# Reading a nanobody interface through its side chains

The target is a DNA ligase D 3'-phosphoesterase domain-containing protein, possibly a single domain of it.

Target sequence: MPIFVIQEHHARSNHWDFRLEKNKKLKSWAITKTPPKSKNVKRLAIQTPDHPYSYRNFEGEIKEGYGKGIVKIWDKGKYELDSWKKDKIVFHLNGNKLKGKYVLLKTNYGKAKNGWLFFKIK

The binder is a 123-residue nanobody with this starting sequence: EVQLLESGGGEVQPGGSLRLSCAASGFTLTGLSSSWYRQAPGKQREWVSTIFIGDETSYAESVKGRFTISRDNAKNTLYLQMSSLRAEDTAVYYCATWGFWGYGGGGGFKSYWGQGTLVTVKP

Here is the predicted structure of the unmutated complex.
């Protein structure tokens, strides 16, 4: 029932924003490489501020400033939650591109503030 | 040099209104997300409102219907229009802006904060 969305910001430097619906908000992470489609890929995901649920459908052109570029939905669907702990979230994605069991795991890797590892396990 | 400068704070009666401003210099607010936060004495800083890339807005429940966030791109200034003020709105108000790590692919999420402006709503 809860949704996920991945919005691609195609700009001077590309990034993807992964969002999970939780408690009527979108918990959000920024990823600077293509989100993981296979089990051998782990991505650093930086947690960003929560977004309102209504943001799930946002697409558009940003015409100036640091973020100049195009925002498009890269994937979307529903997810099934296995567990949501302070430093580990386990869930199943049913998107058009991402399908299967995934983990977000809080990490100190690369010493990034608010850093998580995002990866597929099944 | 990147700076955010808040202004417009002061004393006000319950039920009154204030407009806070946050002038940005050294960078452009357009294309970034920007927020207001507040911190009452002895309390943790709390989120008040955000204007996102694409101009959608969001508000904390405690201020919804009373506060309006806006951005004037020509003046490079973020605003918070506050109305129906209550004693519990007394706080130092901070503006903040953040960007995705974009240029050069650095590992960090960039954020910039102002020094704050005090709003006092008389009991």
């Amino acid at each position: 029932m809860p949704i996920f969305v991945i919005q691609e910001h195609h700009a001077r430097s590309n990034h993807w924003d992964f969002r999970l619906e939780k408690n009527k908000k979108l918990k959000s992470w920024a990823i600077t490489k293509t989100p993981p489609k296979s089990k051998n890929v782990k991505r650093l995901a930086i947690q960003t501020p929560d977004h309102p649920y209504s943001y799930r459908n946002f697409e558009g052109e940003i015409k100036e400033g640091y973020g100049k570029g195009i925002v498009k939905i890269w994937d979307k669907g529903k997810y099934e939650l296995d567990s949501w702990k302070k430093d580990k979230i386990v869930f199943h994605l049913n998107g058009n591109k991402l399908k299967g069991k995934y983990v977000l795991l809080k990490t100190n890797y690369g010493k990034a503030k608010n850093g998580w590892l995002f990866f597929k396990i099944k | 040099e990147v700076q955010l400068l808040e202004s417009g704070g002061g004393e006000v009666q319950p039920g009154g209104s204030l407009r806070l401003s946050c002038a940005a210099s050294g960078f452009t607010l357009t294309g970034l997300s920007s927020s207001w936060y507040r911190q009452a004495p002895g309390k943790q800083r709390e989120w008040v409102s955000t204007i996102f890339i694409g101009d959608e807005t969001s508000y904390a429940e405690s201020v919804k219907g009373r506060f309006t966030i806006s951005r004037d791109n020509a003046k490079n200034t973020l605003y918070l229009q506050m109305s129906s003020l209550r004693a519990e709105d007394t706080a130092v108000y901070y503006c903040a802006t953040w960007g995705f790590w974009g240029y050069g692919g650095g590992g960090g999420f960039k954020s910039y904060w102002g020094q704050g402006t005090l709003v006092t709503v008389k009991p």

Numbering runs sequentially along each chain and follows no antibody scheme.

The site on the target includes a loop from Thr48 to Pro52, helical Ser54 and Tyr55, strand residues His15, Ile46 and Ile62, and a loop bearing Glu64 and Tyr66. The nanobody meets it with its binding loops, CDR1, CDR2 and CDR3.

All structures here are models, so every effect on binding is predicted rather than measured. Each design is made from the current lead, the best design so far, and compared with it.

## 1. Glutamate 56 to leucine, phenylalanine 100 to glycine

Binder Glu56, in CDR2, rests against target Pro52 and Tyr55 and hydrogen-bonds to Ser54. Phe100, in CDR3, contacts target His15. The model predicts impaired binding for the pair and offers no reliable pose. Losing the aromatic ring may cost packing, but neither change is tested alone.

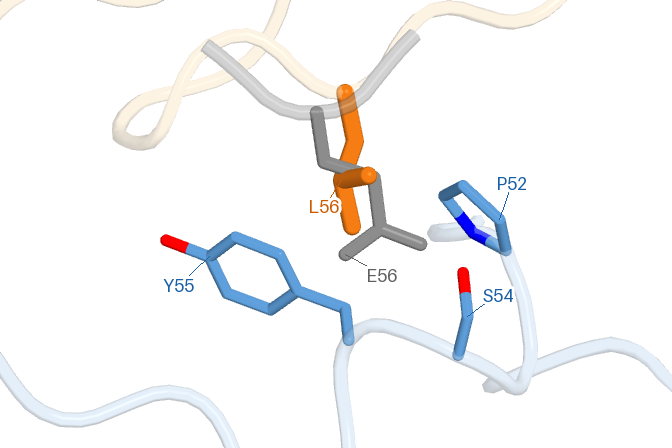
Glutamate 56 to leucine near target Pro52, Ser54 and Tyr55, with the old side chain gray, the new one orange and target residues blue. Throughout, dashed lines are the polar contacts of just the one model drawn; a bond that most other predictions lack is treated as absent in the text.

## 2. Phenylalanine 52 to methionine, glutamate 56 to histidine

In CDR2, Phe52 lies against target His51, Pro52 and Tyr55, sharing the last two with binder Glu56. This variant is predicted to bind more weakly than the current lead. Its placement is uncertain, though flexible methionine may fit these target rings less well than an aromatic side chain does.

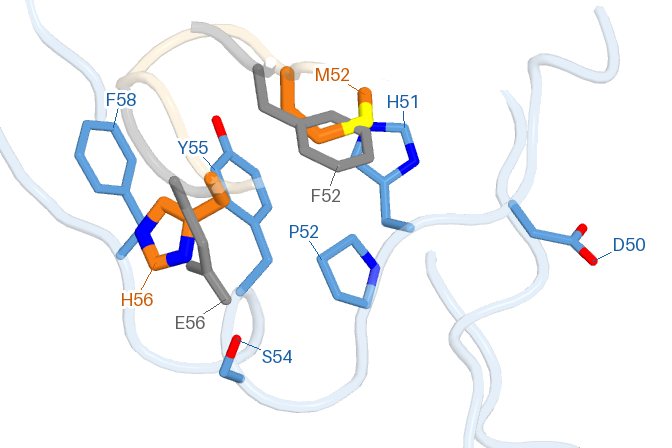
Phenylalanine 52 to methionine and glutamate 56 to histidine, near target His51, Pro52, Ser54 and Tyr55.

## 3. Serine 58 to aspartate

Binder Ser58, in CDR2, sits against target Pro52. In this model, aspartate appears to leave the nanobody better at binding, and the design becomes the current lead. Asp58 keeps the proline contact and adds a salt bridge to target Lys25. That charge pairing, unavailable to neutral serine, probably explains the gain.

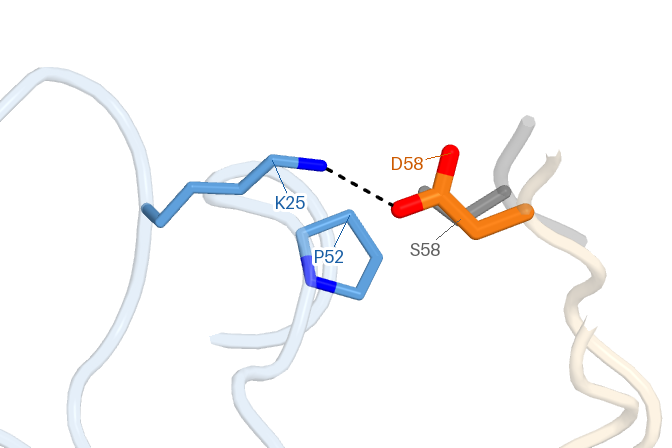
Serine 58 to aspartate, with target Lys25 and Pro52.

## 4. Glycine 31 to proline, phenylalanine 100 to glycine

Gly31, in CDR1, grazes target Ile62, Glu64 and Gly67. In the current lead, binder Phe100 nestles against target His15, Ala30 and Thr32. The computed result is greatly impaired binding, with no dependable placement. Proline restricts the backbone while glycine removes a large packing surface, so either could contribute.

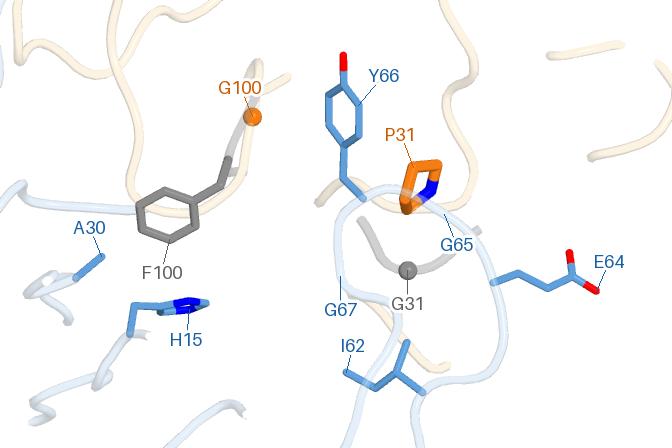
Phenylalanine 100 to glycine and glycine 31 to proline, near target His15, Ala30, Ile62, Glu64 and Gly67.

## 5. Glycine 31 to proline, aspartate 55 to glycine

Binder Gly31 lightly brushes the target around Gly67, while Asp55, in CDR2, has no lasting target contact. This variant is expected to bind far more weakly than the current lead. No trustworthy pose emerges. Suspicion falls on proline, which is shared with design 4 and lacks a backbone NH, although it is never tested alone.

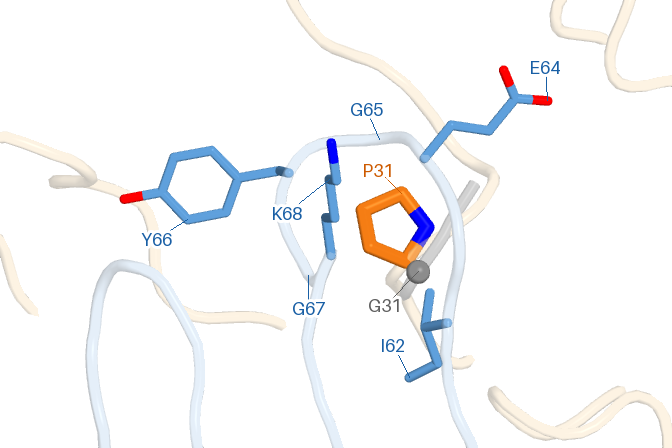
Glycine 31 to proline, overlaid on the earlier design's pose, near target Ile62 and Glu64 through Lys68.

## 6. Isoleucine 53 to alanine, phenylalanine 100 to tyrosine

Ile53, in CDR2, presses against target Ile62, and its backbone hydrogen-bonds to target Tyr55. Binder Phe100 meets target His15, Ala30 and Thr32. In the model, these changes leave the nanobody much worse at binding. The new contacts are unresolved. Alanine may give up hydrophobic packing, and tyrosine's hydroxyl may be hard to accommodate.

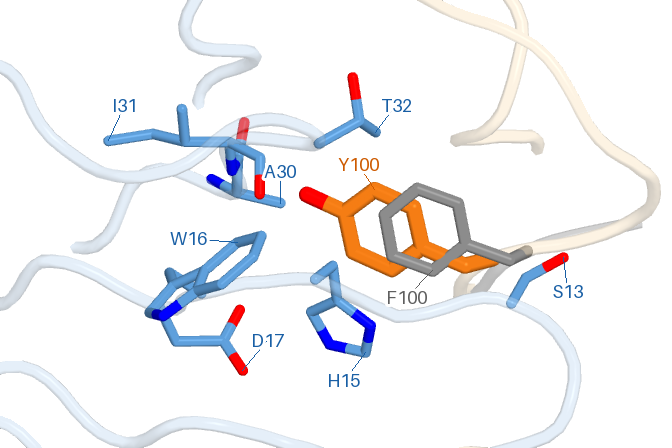
Phenylalanine 100 to tyrosine, overlaid on the earlier design's pose, near target His15, Ala30 and Thr32.

## 7. Glycine 54 to threonine, tyrosine 103 to valine

Gly54, in CDR2, just reaches target Phe58. Tyr103, in CDR3, leans on target Arg12 and Tyr66 and hydrogen-bonds to the arginine. The prediction is severely impaired binding, without a settled pose. Threonine could crowd CDR2, and branched valine could distort CDR3.

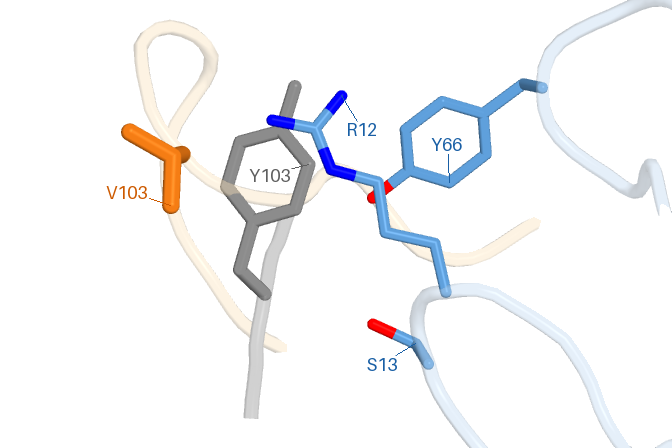
Tyrosine 103 to valine, overlaid on the earlier design's pose, with target Arg12, Ser13 and Tyr66.

## 8. Glycine 54 to tryptophan

Binder Gly54, with its glancing contact to target Phe58, now changes alone. The variant is predicted to bind far more weakly than the current lead. The model cannot place it reliably, but the loss belongs to this change. The position may offer little room or need a backbone shape that glycine adopts easily, which would also fit design 7.

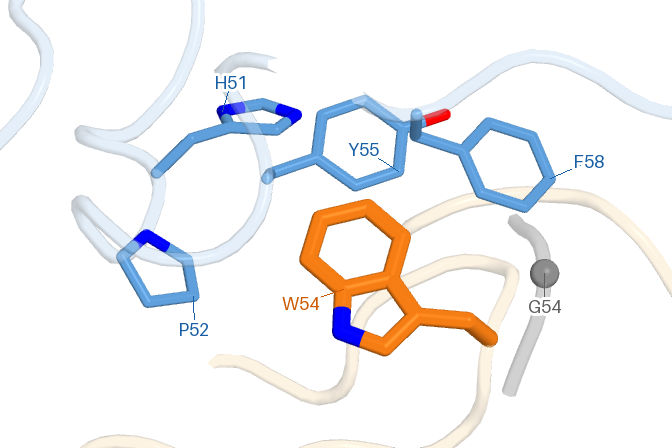
Glycine 54 to tryptophan, near target His51, Pro52, Tyr55 and Phe58.

## 9. Glutamate 56 to aspartate, aspartate 58 to asparagine

Binder Glu56 hydrogen-bonds to target Ser54 and touches Tyr55. Binder Asp58 pairs with target Lys25 and touches Pro52. As modelled, the changes leave the nanobody far worse at binding, and its position is unclear. Asparagine cannot form a salt bridge, and the shorter residue 56 may fall short of target Tyr55.

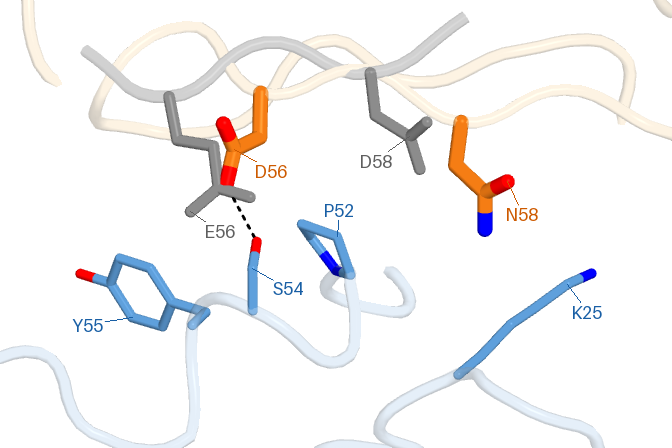
Glutamate 56 to aspartate and aspartate 58 to asparagine, with target Lys25, Pro52, Ser54 and Tyr55.

## 10. Phenylalanine 52 to arginine, tyrosine 103 to leucine

Binder Phe52 covers target His51, Pro52 and Tyr55, while binder Tyr103 engages target Arg12 and Tyr66. The model returns sharply impaired binding and no credible arrangement of the complex. Charged, flexible arginine is plausibly a poor substitute for a ring on this patch, though leucine may share responsibility.

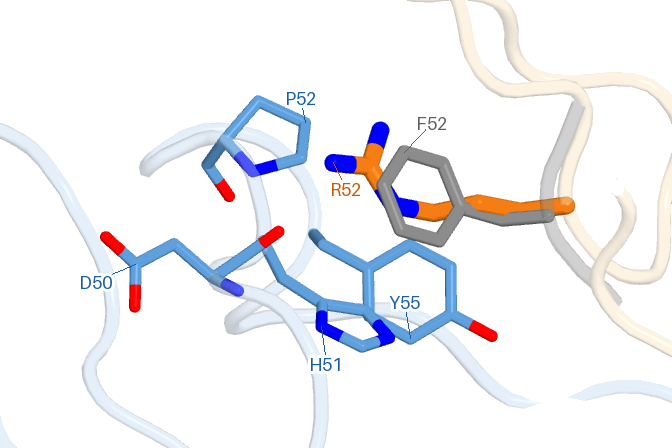
Phenylalanine 52 to arginine, overlaid on the earlier design's pose, with target Asp50, His51, Pro52 and Tyr55.

## 11. Tyrosine 103 to glycine, glycine 106 to leucine

Both positions lie in CDR3. Tyr103 contacts target Arg12 and Tyr66, whereas Gly106 has no consistent partner. The variant is expected to bind more strongly than the current lead, and both changes carry forward.

The backbone of binder Gly103 now hydrogen-bonds to target Ser13, and binder Gly31 gains a backbone-to-backbone hydrogen bond with target Gly67. Leu106 makes no stable target contact. Glycine may let the loops settle in a way that valine and leucine at 103 do not, but its effect cannot be separated from that of Leu106.

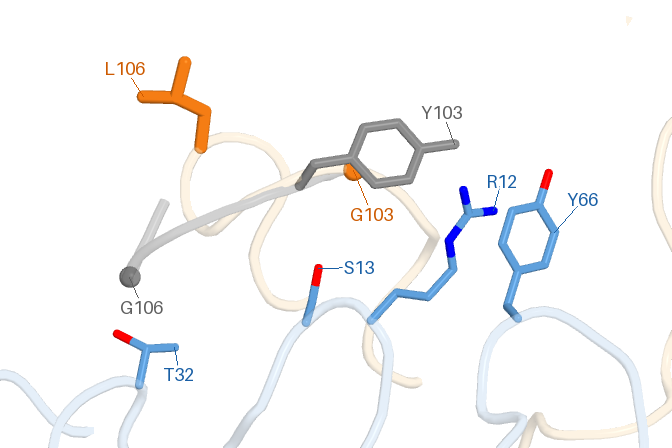
Tyrosine 103 to glycine and glycine 106 to leucine, with target Arg12, Ser13, Thr32 and Tyr66.

## 12. Aspartate 58 to glutamate, glycine 102 to alanine

Binder Asp58 bridges to target Lys25 beside Pro52, and Gly102, in CDR3, skims target Tyr66. In this model, the pair appears to make binding much worse. With no reliable structure, the cause stays open. Glutamate keeps the charge but may overreach the lysine, and alanine may constrain CDR3.

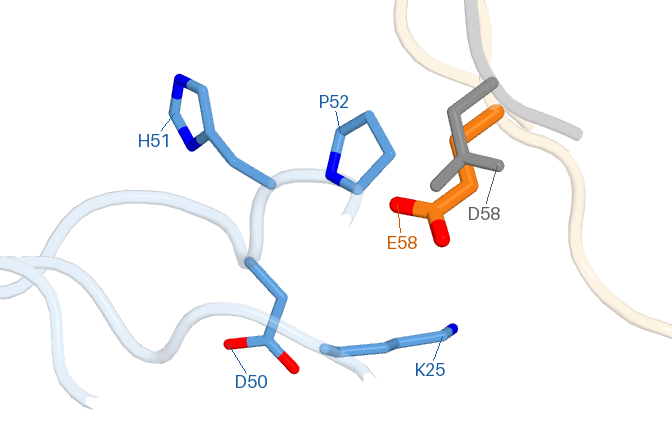
Aspartate 58 to glutamate, near target Lys25, Asp50, His51 and Pro52.

## 13. Threonine 30 to lysine, tryptophan 98 to phenylalanine

Thr30, in CDR1, rests on target Glu64, and Trp98, in CDR3, lies against target Pro49 and His51. The computed outcome is heavily impaired binding, with the pose undetermined. Any attraction between lysine and the target glutamate seems insufficient. The smaller ring at 98 may lose packing, or the long lysine may fit badly.

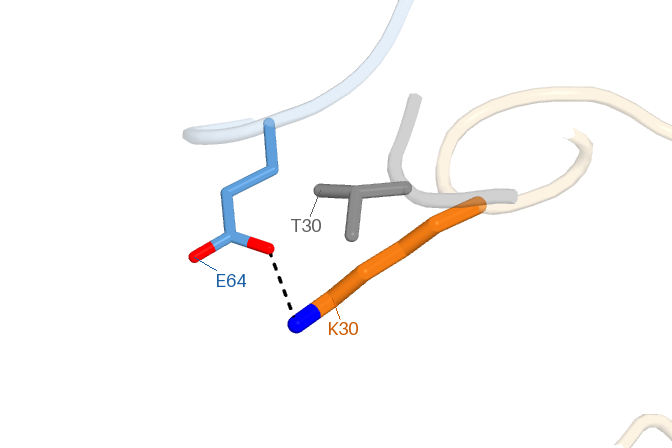
Threonine 30 to lysine, beside target Glu64.

## 14. Aspartate 58 to serine

Binder Asp58, which contacts target Lys25 and Pro52, returns to its starting identity. The variant is predicted to bind more weakly than the current lead. Ser58 only brushes the proline, the salt bridge disappears, and the bond between binder Gly31 and target Gly67 is also lost. This mirrors design 3 and supports a role for the charge pair.

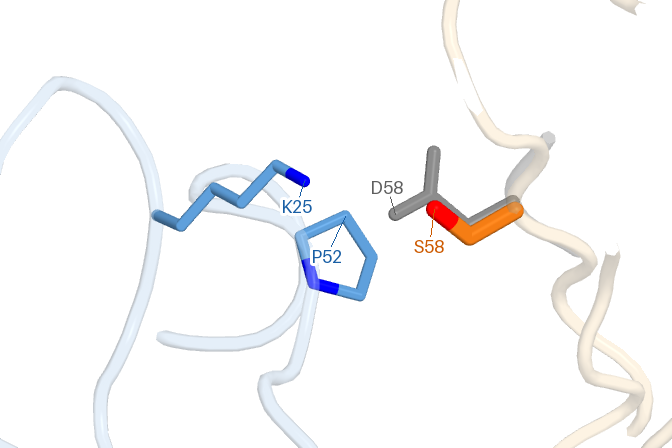
Aspartate 58 to serine, with target Lys25 and Pro52.

## 15. Glycine 54 to valine, glycine 102 to tryptophan

Binder Gly54 makes faint contact with target Phe58 and Ile62, as binder Gly102 does with target Tyr66. In the model, these changes leave the nanobody far worse at binding.

Val54 now presses on target Phe58, Trp102 on target Arg12 and Tyr66, and binder Trp98 on target Thr48. However, target Tyr55 loses its packing with binder Phe52 and Glu56 and its hydrogen bond to binder Ile53. The added bulk seems to pry CDR2 away from contacts worth more than those gained.

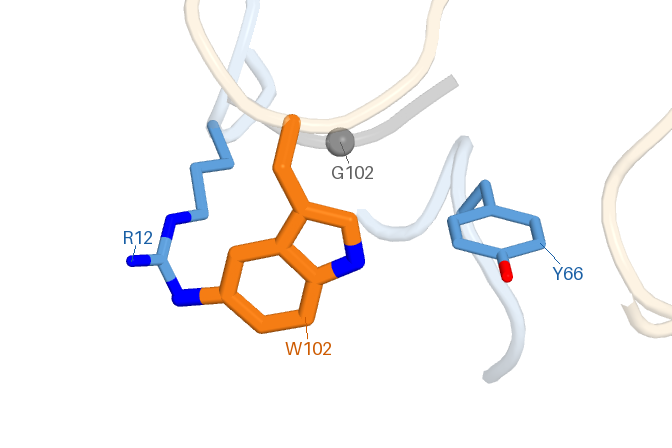
Glycine 102 to tryptophan, with target Arg12 and Tyr66.

## 16. Phenylalanine 52 to tyrosine, glutamate 56 to isoleucine

Binder Phe52 sits on target His51, Pro52 and Tyr55. Binder Glu56 touches target Pro52, Ser54 and Tyr55, hydrogen-bonding to the serine. The model predicts improved binding, and this design becomes the current lead.

Tyr52 keeps the ring contacts and adds a hydrogen bond to the backbone of target Asp50. Ile56 gives up the serine bond and lies against target Tyr55 and Phe58, while binder Leu106 gains contact with target Ala45. Both the hydroxyl and the nonpolar packing plausibly help, though neither change is isolated.

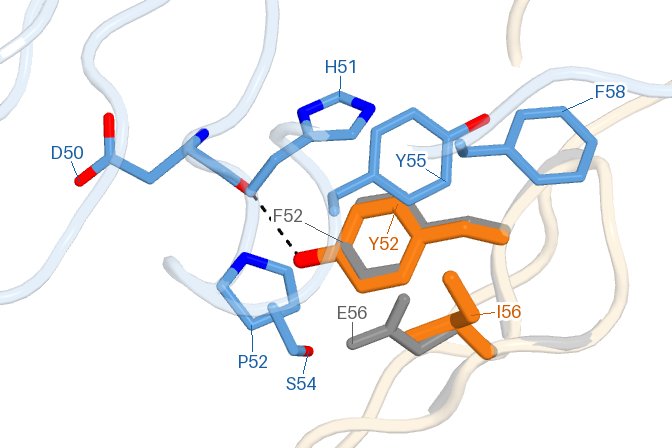
Phenylalanine 52 to tyrosine and glutamate 56 to isoleucine, near target Asp50, His51, Pro52, Tyr55 and Phe58.

## What this target wants from a binder

Design 16 ranks best overall, with a confidently modelled interface and far better predicted binding than the start. It carries Asp58 from design 3, Gly103 and Leu106 from design 11, and its own Tyr52 and Ile56.

Final sequence: EVQLLESGGGEVQPGGSLRLSCAASGFTLTGLSSSWYRQAPGKQREWVSTIYIGDITDYAESVKGRFTISRDNAKNTLYLQMSSLRAEDTAVYYCATWGFWGGGGLGGFKSYWGQGTLVTVKP

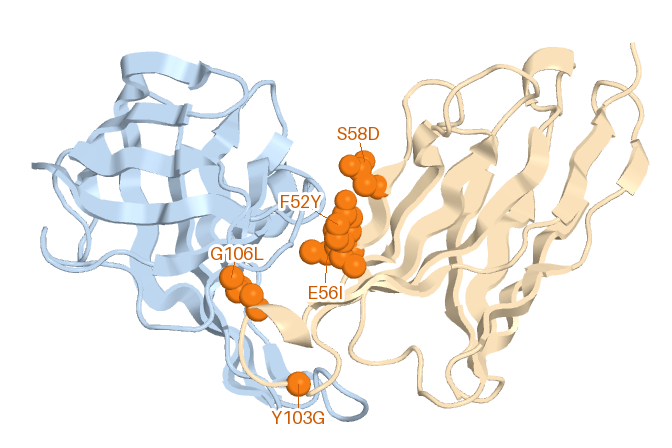
The whole final complex, with the target pale blue, the binder pale orange and side chains that differ from the start as orange spheres.

In CDR2, the predictions favor a close fit around target Pro52 and Tyr55, using an aromatic ring at binder position 52 and nonpolar side chains at 53 and 56. Tyrosine with two isoleucines is the best combination seen. Aspartate at binder position 58, facing target Lys25, has the most direct support, since it is tested alone in both directions.

In CDR3, the favored design keeps Trp98 on target Pro49 and His51, and Phe100 on target His15, Ala30 and Thr32. Binder Trp101 meets target Tyr66, while Leu106 and Phe109 cover the surface around target Ile46. Binder Gly31 and Gly103 supply backbone hydrogen bonds, and Thr30 hydrogen-bonds to target Glu64. These preferences are less certain, resting on paired changes or modelled contacts alone.

The predictions argue against bulk at binder position 54 and loss of the aspartate at 58. More tentatively, they disfavor proline at 31, replacing glycine at 102, shrinking the aromatics at 98 and 100, and gaining new contacts at the expense of those with target Tyr55.